# Mutations in a nanobody modelled against a DUF503 protein

The target was a DUF503 domain-containing protein from a Myxococcales bacterium.

Target sequence (possibly a single domain): MFIGVLRLVFQIPGAASLKDRRRVVKSFKDRVRARFPVSIAEVGDLERYQVATLGVAIISGEAARCDEVLSAVSRAAAQANDAVLADVATEIIPFGAGGSSIRGGIEQALSRSSNTEEDT

Starting nanobody, numbered sequentially along the chain: QVQLQESGGGLVQPGGSLRLSCSASGSISSFNAMGWYRQALGKQRELVANINSNGNTAYIDSVKGRFTISRDNAKNMVYLQMNSLKPEDTAVYFCNALVFGPGPSAPFEFYWGQGTQVTVSS

The predicted pose of the binder on its target:
Amino acid sequence: MFIGVLRLVFQIPGAASLKDRRRVVKSFKDRVRARFPVSIAEVGDLERYQVATLGVAIISGEAARCDEVLSAVSRAAAQANDAVLADVATEIIPFGAGGSSIRGGIEQALSRSSNTEEDT
Amino acid sequence: QVQLQESGGGLVQPGGSLRLSCSASGSISSFNAMGWYRQALGKQRELVANINSNGNTAYIDSVKGRFTISRDNAKNMVYLQMNSLKPEDTAVYFCNALVFGPGPSAPFEFYWGQGTQVTVSS
């Protein structure tokens, strides 16, 4: 299983208030959610009305799928009408590689503990 | 690889005008965005103006109504017309381009010119 993470930094040079910033950020988030199977949230610069940092995440069985979707989100960010894309960072995180035994162990231990108490 | 070269900087009196030019080694019609940034002595580089591939422009408040970004695809040039210049506009001005590579997984690249000095002083 893979987790793709994307960080987008926008400059919002026309924003004169946090309200202006929220409108711009919401508009972009809505467009992304409408087109892409991702989670998106504001993750930084919350007190700055001319800068916004957004996080995007996707889970897939294939690293290539994460990369394709996050690249497409980045291209959409570059075309925002009301914000300027200033930075992009991407990471593909393997999750559960070599860790399936840990998850199995935890579930197995919890199940065994419950059964031991009831077997008495 | 994209190379960017700025020109048109210089010394000008307050209230004067300058036109900065940026030439690119690749076709600018294929770039996702181009812009101008500036860096005053002892300060961080800041956005001045941006133009995306759809022709939409954005400006910081301190330059609105005085500066105009434009591009000429036939001449492969991006311009910054700077009018009513103020001492606060004194900085090194950098041309910038945002270019995505071909294909769904291609990375993006930010390209920068070397900069051109603009000095507004009486």

Every structure and outcome described here was computed, and none rests on a binding measurement.

1. The first candidate combined Tyr59Gln in CDR2 with Phe100Asp and Phe110Tyr in CDR3, and the calculation strongly disfavored it relative to its parent, the starting nanobody. No reliable binding arrangement emerged. In the parent, Phe100 lay against the target's helical Ser74, Arg75 and Ala78, Phe110 covered strand residues Ala86 and Asp87, and Tyr59 only grazed Pro13. Replacing an aromatic ring with a short carboxylate may have cost packing, but the three effects could not be separated.

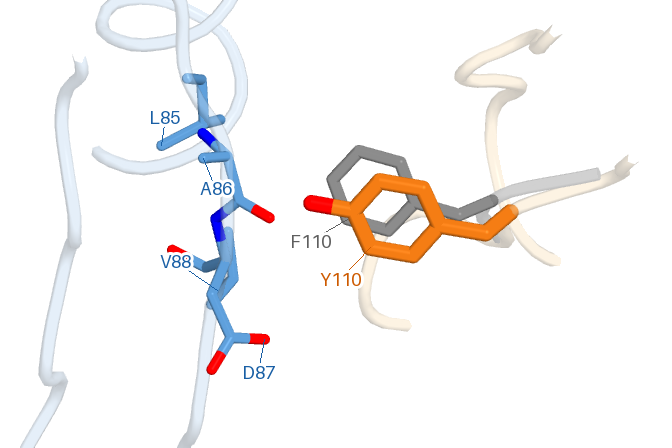
Phe110Tyr, overlaid on the parent's pose near target Leu85, Ala86, Asp87 and Val88, with the old side chain gray, the new one orange and target residues blue. Only one of the repeated predictions is pictured each time, with dashes for its possible hydrogen bonds; the discussion ignores those that don't recur across predictions.

2. With Leu98Ile alone, in CDR3, the nanobody was predicted to bind much more weakly. Leu98 had rested on the target's Ala78, whereas the mutant could not be placed with confidence. Isoleucine is as hydrophobic as leucine but branches closer to the backbone, so shape probably mattered here.

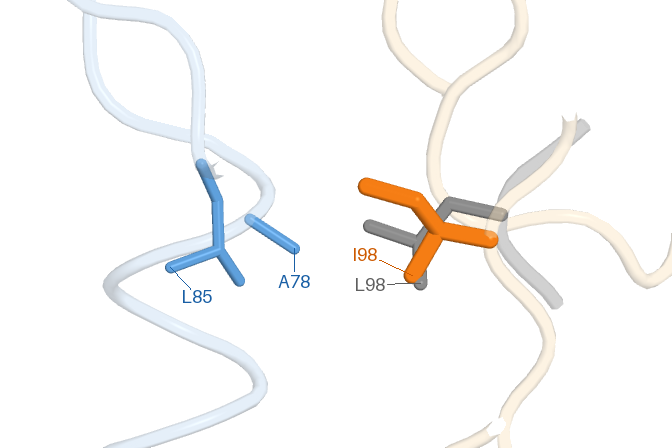
Leu98Ile with target Ala78 and Leu85.

3. Asn54Gly in CDR2 was tried together with Gly101Ser, Pro104Val and Ser105Pro in CDR3. The modelled interface deteriorated sharply, leaving no dependable pose. The parent's Asn54 had hydrogen-bonded to target Gln79, the Gly101 backbone to Arg75, and Ser105 to Asp67, while Pro104 touched Glu68 and bonded through its backbone to Ser71. Removing a glycine and moving a proline may have reshaped the loop. The starting design remained the parent.

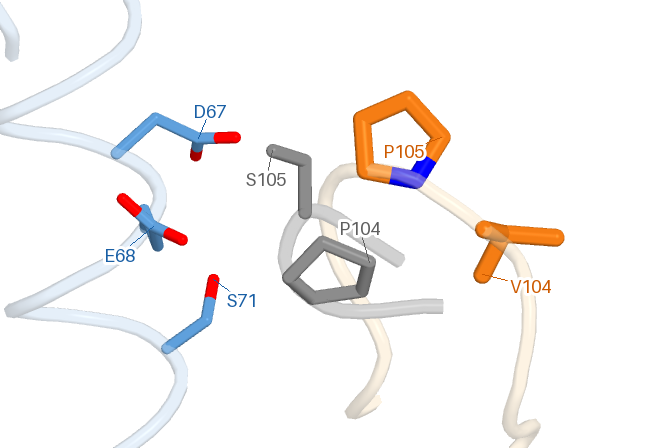
Ser105Pro and Pro104Val with target Asp67, Glu68 and Ser71.

4. A candidate carrying Asn32Glu in CDR1 and Ala106Phe and Phe108Leu in CDR3 was favored by the calculation and became the parent. Ala106 had scarcely reached the target, but Phe106 packed against its strand residues Val88 and Thr90. Leu108 kept the old contact with Val88 and added Ser74, and the nanobody's Phe110 gained Leu85. Glu32 hydrogen-bonded to target Gln79, as the Asn32 backbone had. Broader nonpolar packing plausibly outweighed the loss of hydrogen bonds from binder Gly101 and Ser105, although no single mutation could be credited.

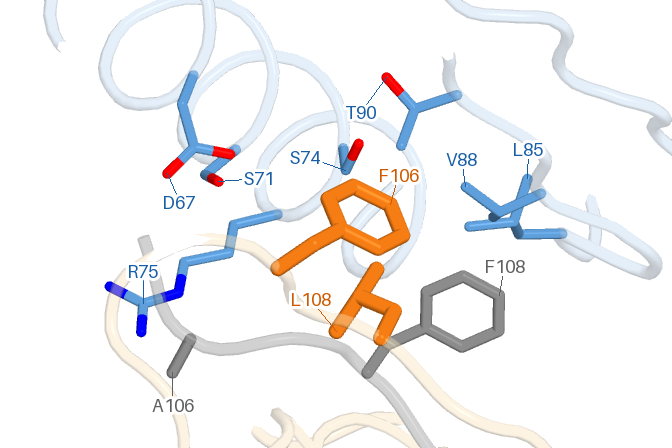
Phe108Leu and Ala106Phe with target residues including Ser74, Val88 and Thr90.

5. Pro107Arg, in CDR3, was predicted to bind more tightly and was carried forward. Where proline had only brushed target Ser71, arginine formed a salt bridge with Asp67 and packed on Thr90. The binder also gained an Asn52 contact with Gln79 and a backbone hydrogen bond from Phe106 to Ser71. A long, positive side chain appeared to suit this acidic end of the helix, and releasing the proline may have let the loop settle.

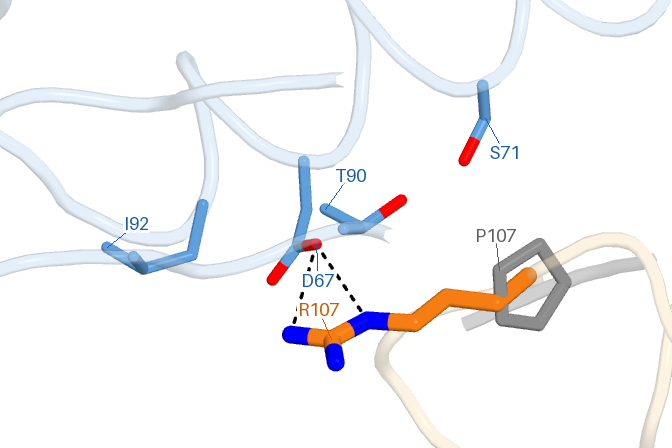
Pro107Arg with target Asp67, Ser71, Thr90 and Ile92.

6. The next candidate bore Glu32Pro, Asn52Asp, Asn56Ser and Phe100Ile. It was predicted to bind far worse, and its position on the target was uncertain. In the parent, Glu32 made a salt bridge with target Arg75 and hydrogen bonds to Gln79, and proline could supply neither the charge nor a backbone NH. The parent's contacts of Asn52 with Gln79, Asn56 with Asn81, and Phe100 with Ser71 and Arg75 were also at stake, so the cause remained unresolved.

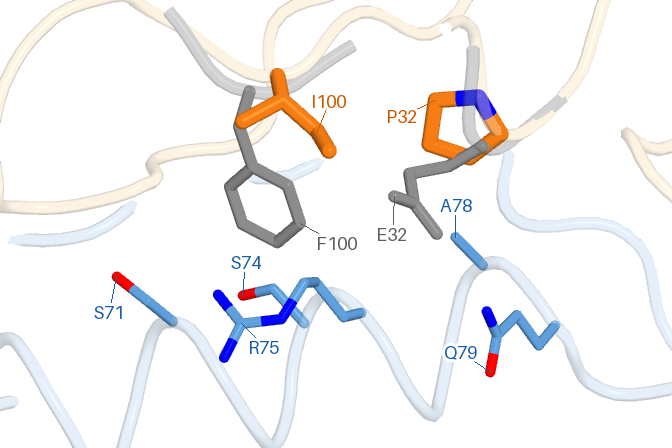
Glu32Pro and Phe100Ile with target residues including Ser71, Arg75 and Gln79.

7. Glu32Tyr, Ser53Arg and Phe110Leu together made the modelled interface deteriorate severely. Tyr32 lay on target Ala78 but gave up glutamate's links to Arg75 and Gln79. In CDR2, Arg53 found no lasting partner where serine had hydrogen-bonded to Gln79. Leu110 hardly reached the strand that phenylalanine had covered from Ala86 to Val88. Both the polar contacts around Gln79 and the strand packing thus thinned, and either could have contributed.

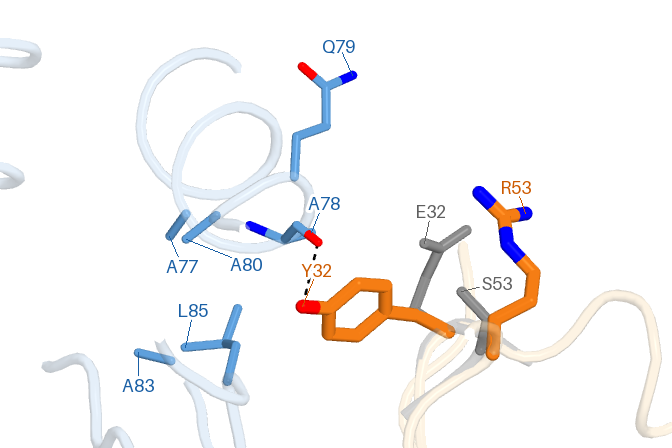
Glu32Tyr and Ser53Arg near target Ala78, Gln79 and Ala80, with the parent laid onto the candidate's pose.

8. The calculation also heavily disfavored the combination of Tyr59Leu, Phe100Arg, Leu108Ala and Phe110Leu, which yielded no trustworthy complex. The parent's Tyr59 was marginal to the interface, but Phe100, Leu108 and Phe110 packed against the target's helix and strand. Shrinking two of these and placing a positive charge near target Arg75 were both plausible liabilities.

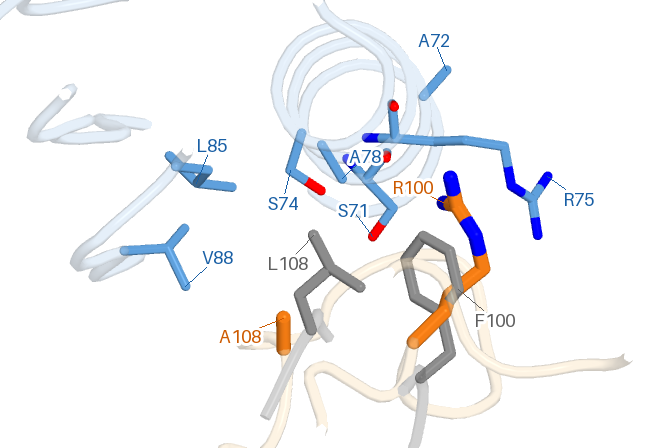
Phe100Arg and Leu108Ala, overlaid on the parent's pose near target Ser71, Ser74 and Arg75.

9. Arg107Ile was predicted to bind more weakly than the parent. Isoleucine made no persistent target contact, so the salt bridge to Asp67 and the packing on Thr90 disappeared, and the binder's Phe110 lost Val88. Together with the earlier proline, this suggested that the position rewarded reach and positive charge more than hydrophobicity.

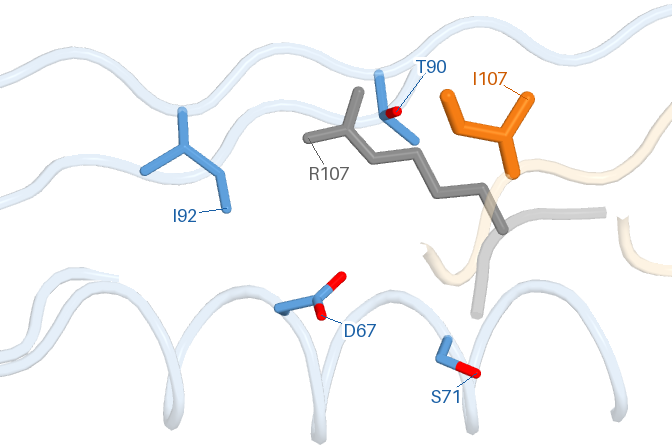
Arg107Ile with target Asp67, Ser71, Thr90 and Ile92.

10. For Asn56Lys, Leu98Thr and Ser105Phe in combination, predicted binding was much worse. Lys56 preserved a hydrogen bond to target Asn81, but Thr98 lost leucine's packing on Leu85. Phe105 merely skimmed Asp67, whereas the Ser105 backbone had bonded to Ser71. New contacts from binder Ile60 to Pro13 and Leu108 to Val88 evidently did not compensate. Threonine branches near the backbone as isoleucine does, echoing candidate 2, although its effect was not isolated.

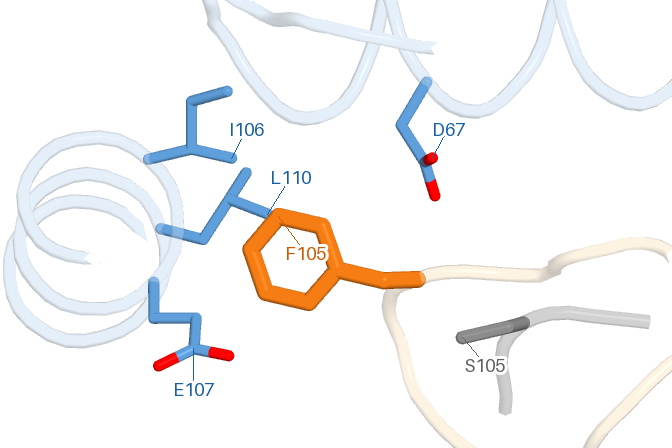
Ser105Phe with target Asp67, Ile106, Glu107 and Leu110.

11. Phe100Leu left predicted binding essentially unchanged, and the parent was retained. Leucine made only glancing contact with target Ser71 and Arg75, on which the ring had packed, while the binder's Leu108 gained contact with Arg75. That neighbor may have made up the difference; an aromatic ring at position 100 was apparently dispensable.

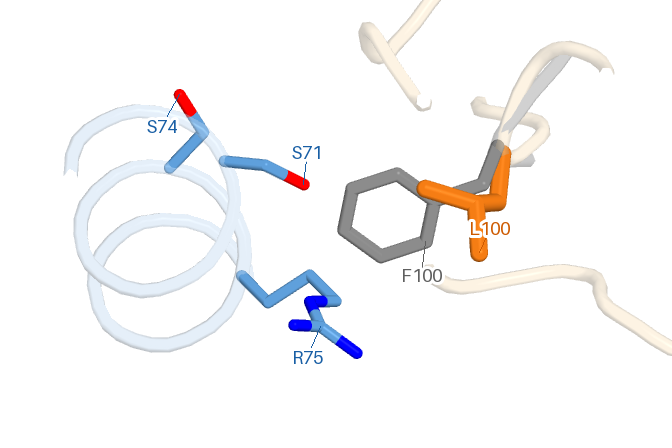
Phe100Leu with target Ser71, Ser74 and Arg75.

12. Leu108Glu was strongly disfavored by the calculation. Leucine had packed on target Ser74, whereas glutamate lay against Val88. Elsewhere, binder Glu32 lost its packing on Arg75, Phe100 its packing on Ser71, and Phe106 its backbone bond to Ser71, despite a few new contacts. A carboxylate beside a nonpolar valine was probably costly to strip of water and may have unsettled the loop.

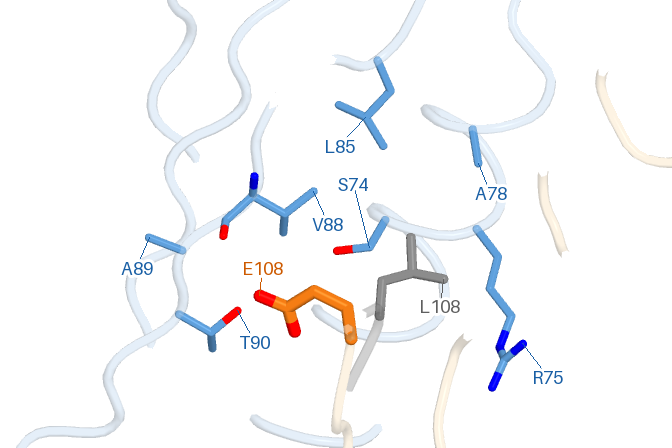
Leu108Glu with target residues including Ser74, Arg75 and Val88.

13. Ala58Ile in CDR2 was combined with Phe100Tyr, Gly101Gln and Ser105Arg in CDR3. The modelled interface improved, and this candidate became the parent. Alanine had barely met target Pro13 and Val84, but Ile58 packed on both and on Asp82 and Ala83. Tyr100 stayed against Arg75, Gln101 remained without a steady partner, and Arg105 only grazed Asp67. The binder's Phe106 reached Leu6 and Asn56 shifted its hydrogen bond to the Asn81 backbone, while Glu32, Phe106 and position 105 each lost a hydrogen bond. Fuller packing at position 58 was the most evident explanation, but it was not tested alone.

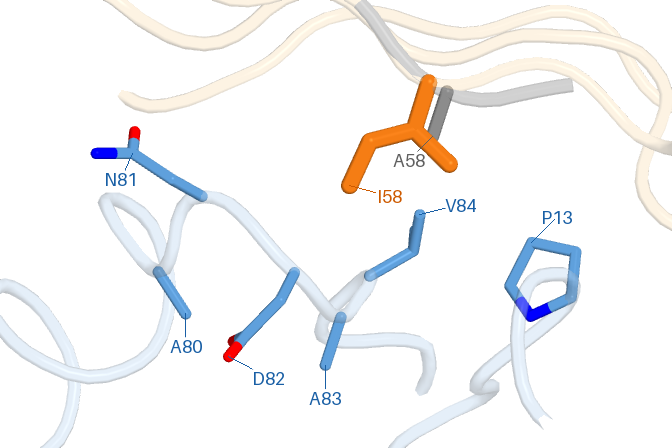
Ala58Ile with target residues including Pro13, Asp82, Ala83 and Val84.

14. A candidate with Asn54Phe, Asn56Arg, Tyr100Gly and Leu108Ile was predicted to bind worse. Phe54 packed on target Gln79, which asparagine had by then barely touched, and Arg56 hydrogen-bonded to Asn81 without asparagine's packing. Gly100 no longer covered Arg75, and Ile108 kept Ser71 and Arg75 but lost Ser74. The salt bridge from binder Glu32 to Arg75 also vanished. Reduced contact along the helix may have outweighed the gain at Gln79.

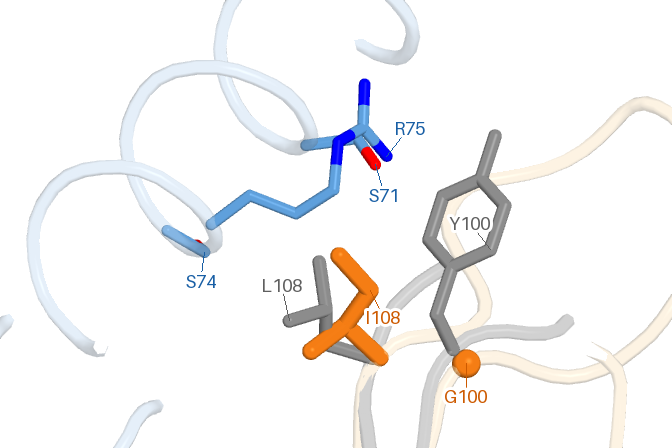
Leu108Ile and Tyr100Gly with target Ser71, Ser74 and Arg75.

15. Asn54Gly, now tested alone, was neither favored nor disfavored to any clear degree, so the parent stood. Both residues only brushed target Gln79, and the binder's Glu32 regained a hydrogen bond to it. The Asn54 side chain seemed to contribute little in this background.

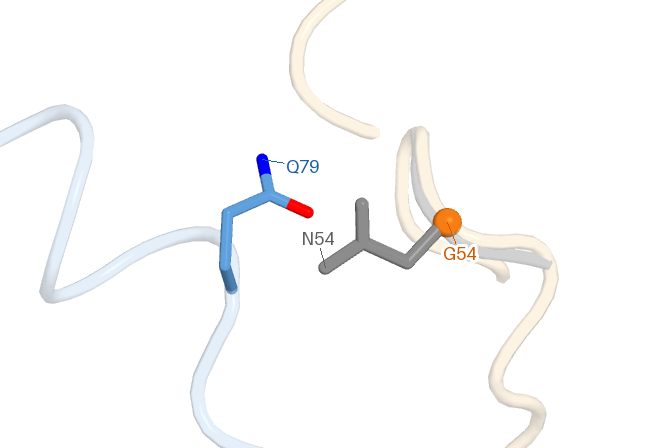
Asn54Gly with target Gln79.

The best design overall was candidate 13, with a confidently modelled interface and much better predicted binding than the start. It carried Asn32Glu, Ala58Ile, Phe100Tyr, Gly101Gln, Ser105Arg, Ala106Phe, Pro107Arg and Phe108Leu.

Final nanobody: QVQLQESGGGLVQPGGSLRLSCSASGSISSFEAMGWYRQALGKQRELVANINSNGNTIYIDSVKGRFTISRDNAKNMVYLQMNSLKPEDTAVYFCNALVYQPGPRFRLEFYWGQGTQVTVSS

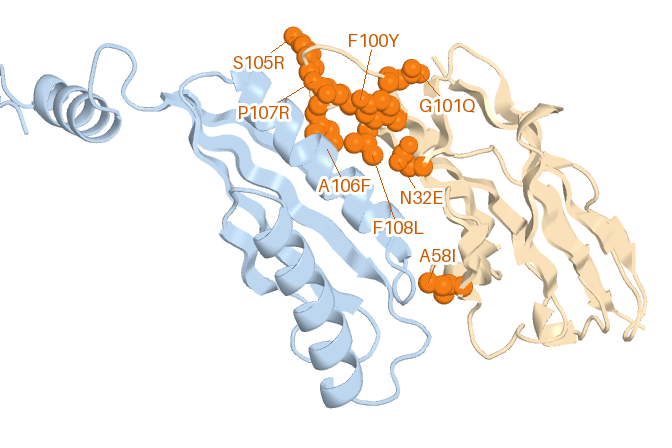
The whole final complex, with the target pale blue, the nanobody pale orange and side chains differing from the start as orange spheres.

Against this target, the predictions favored hydrophobic coverage of two regions. In CDR3, Phe106 spanned target Leu6, Leu70, Ser71, Ser74 and Thr90, Leu108 lay along the helix, and Phe110 covered the strand from Leu85 to Val88. Around target Pro13 and Val84, Ile58 packed alongside framework Leu47, with Asn50 also touching Val84.

The favored polar contacts were binder Glu32 paired with target Arg75, and the compact Asn52, Ser53 and Asn56 hydrogen-bonding to Gln79 and Asn81. Arginine was preferred at binder position 107, although in the final model it contacted Glu68 and Ser71 in place of the earlier salt bridge to Asp67. Position 100 accommodated phenylalanine, leucine or tyrosine, and position 54 tolerated glycine.

The clearest substitutions to avoid, each disfavored alone, were isoleucine at 98 or 107 and glutamate at 108. With less certainty, because they were tested only in combinations, the predictions also argued against replacing Glu32, Ser53 or Phe110.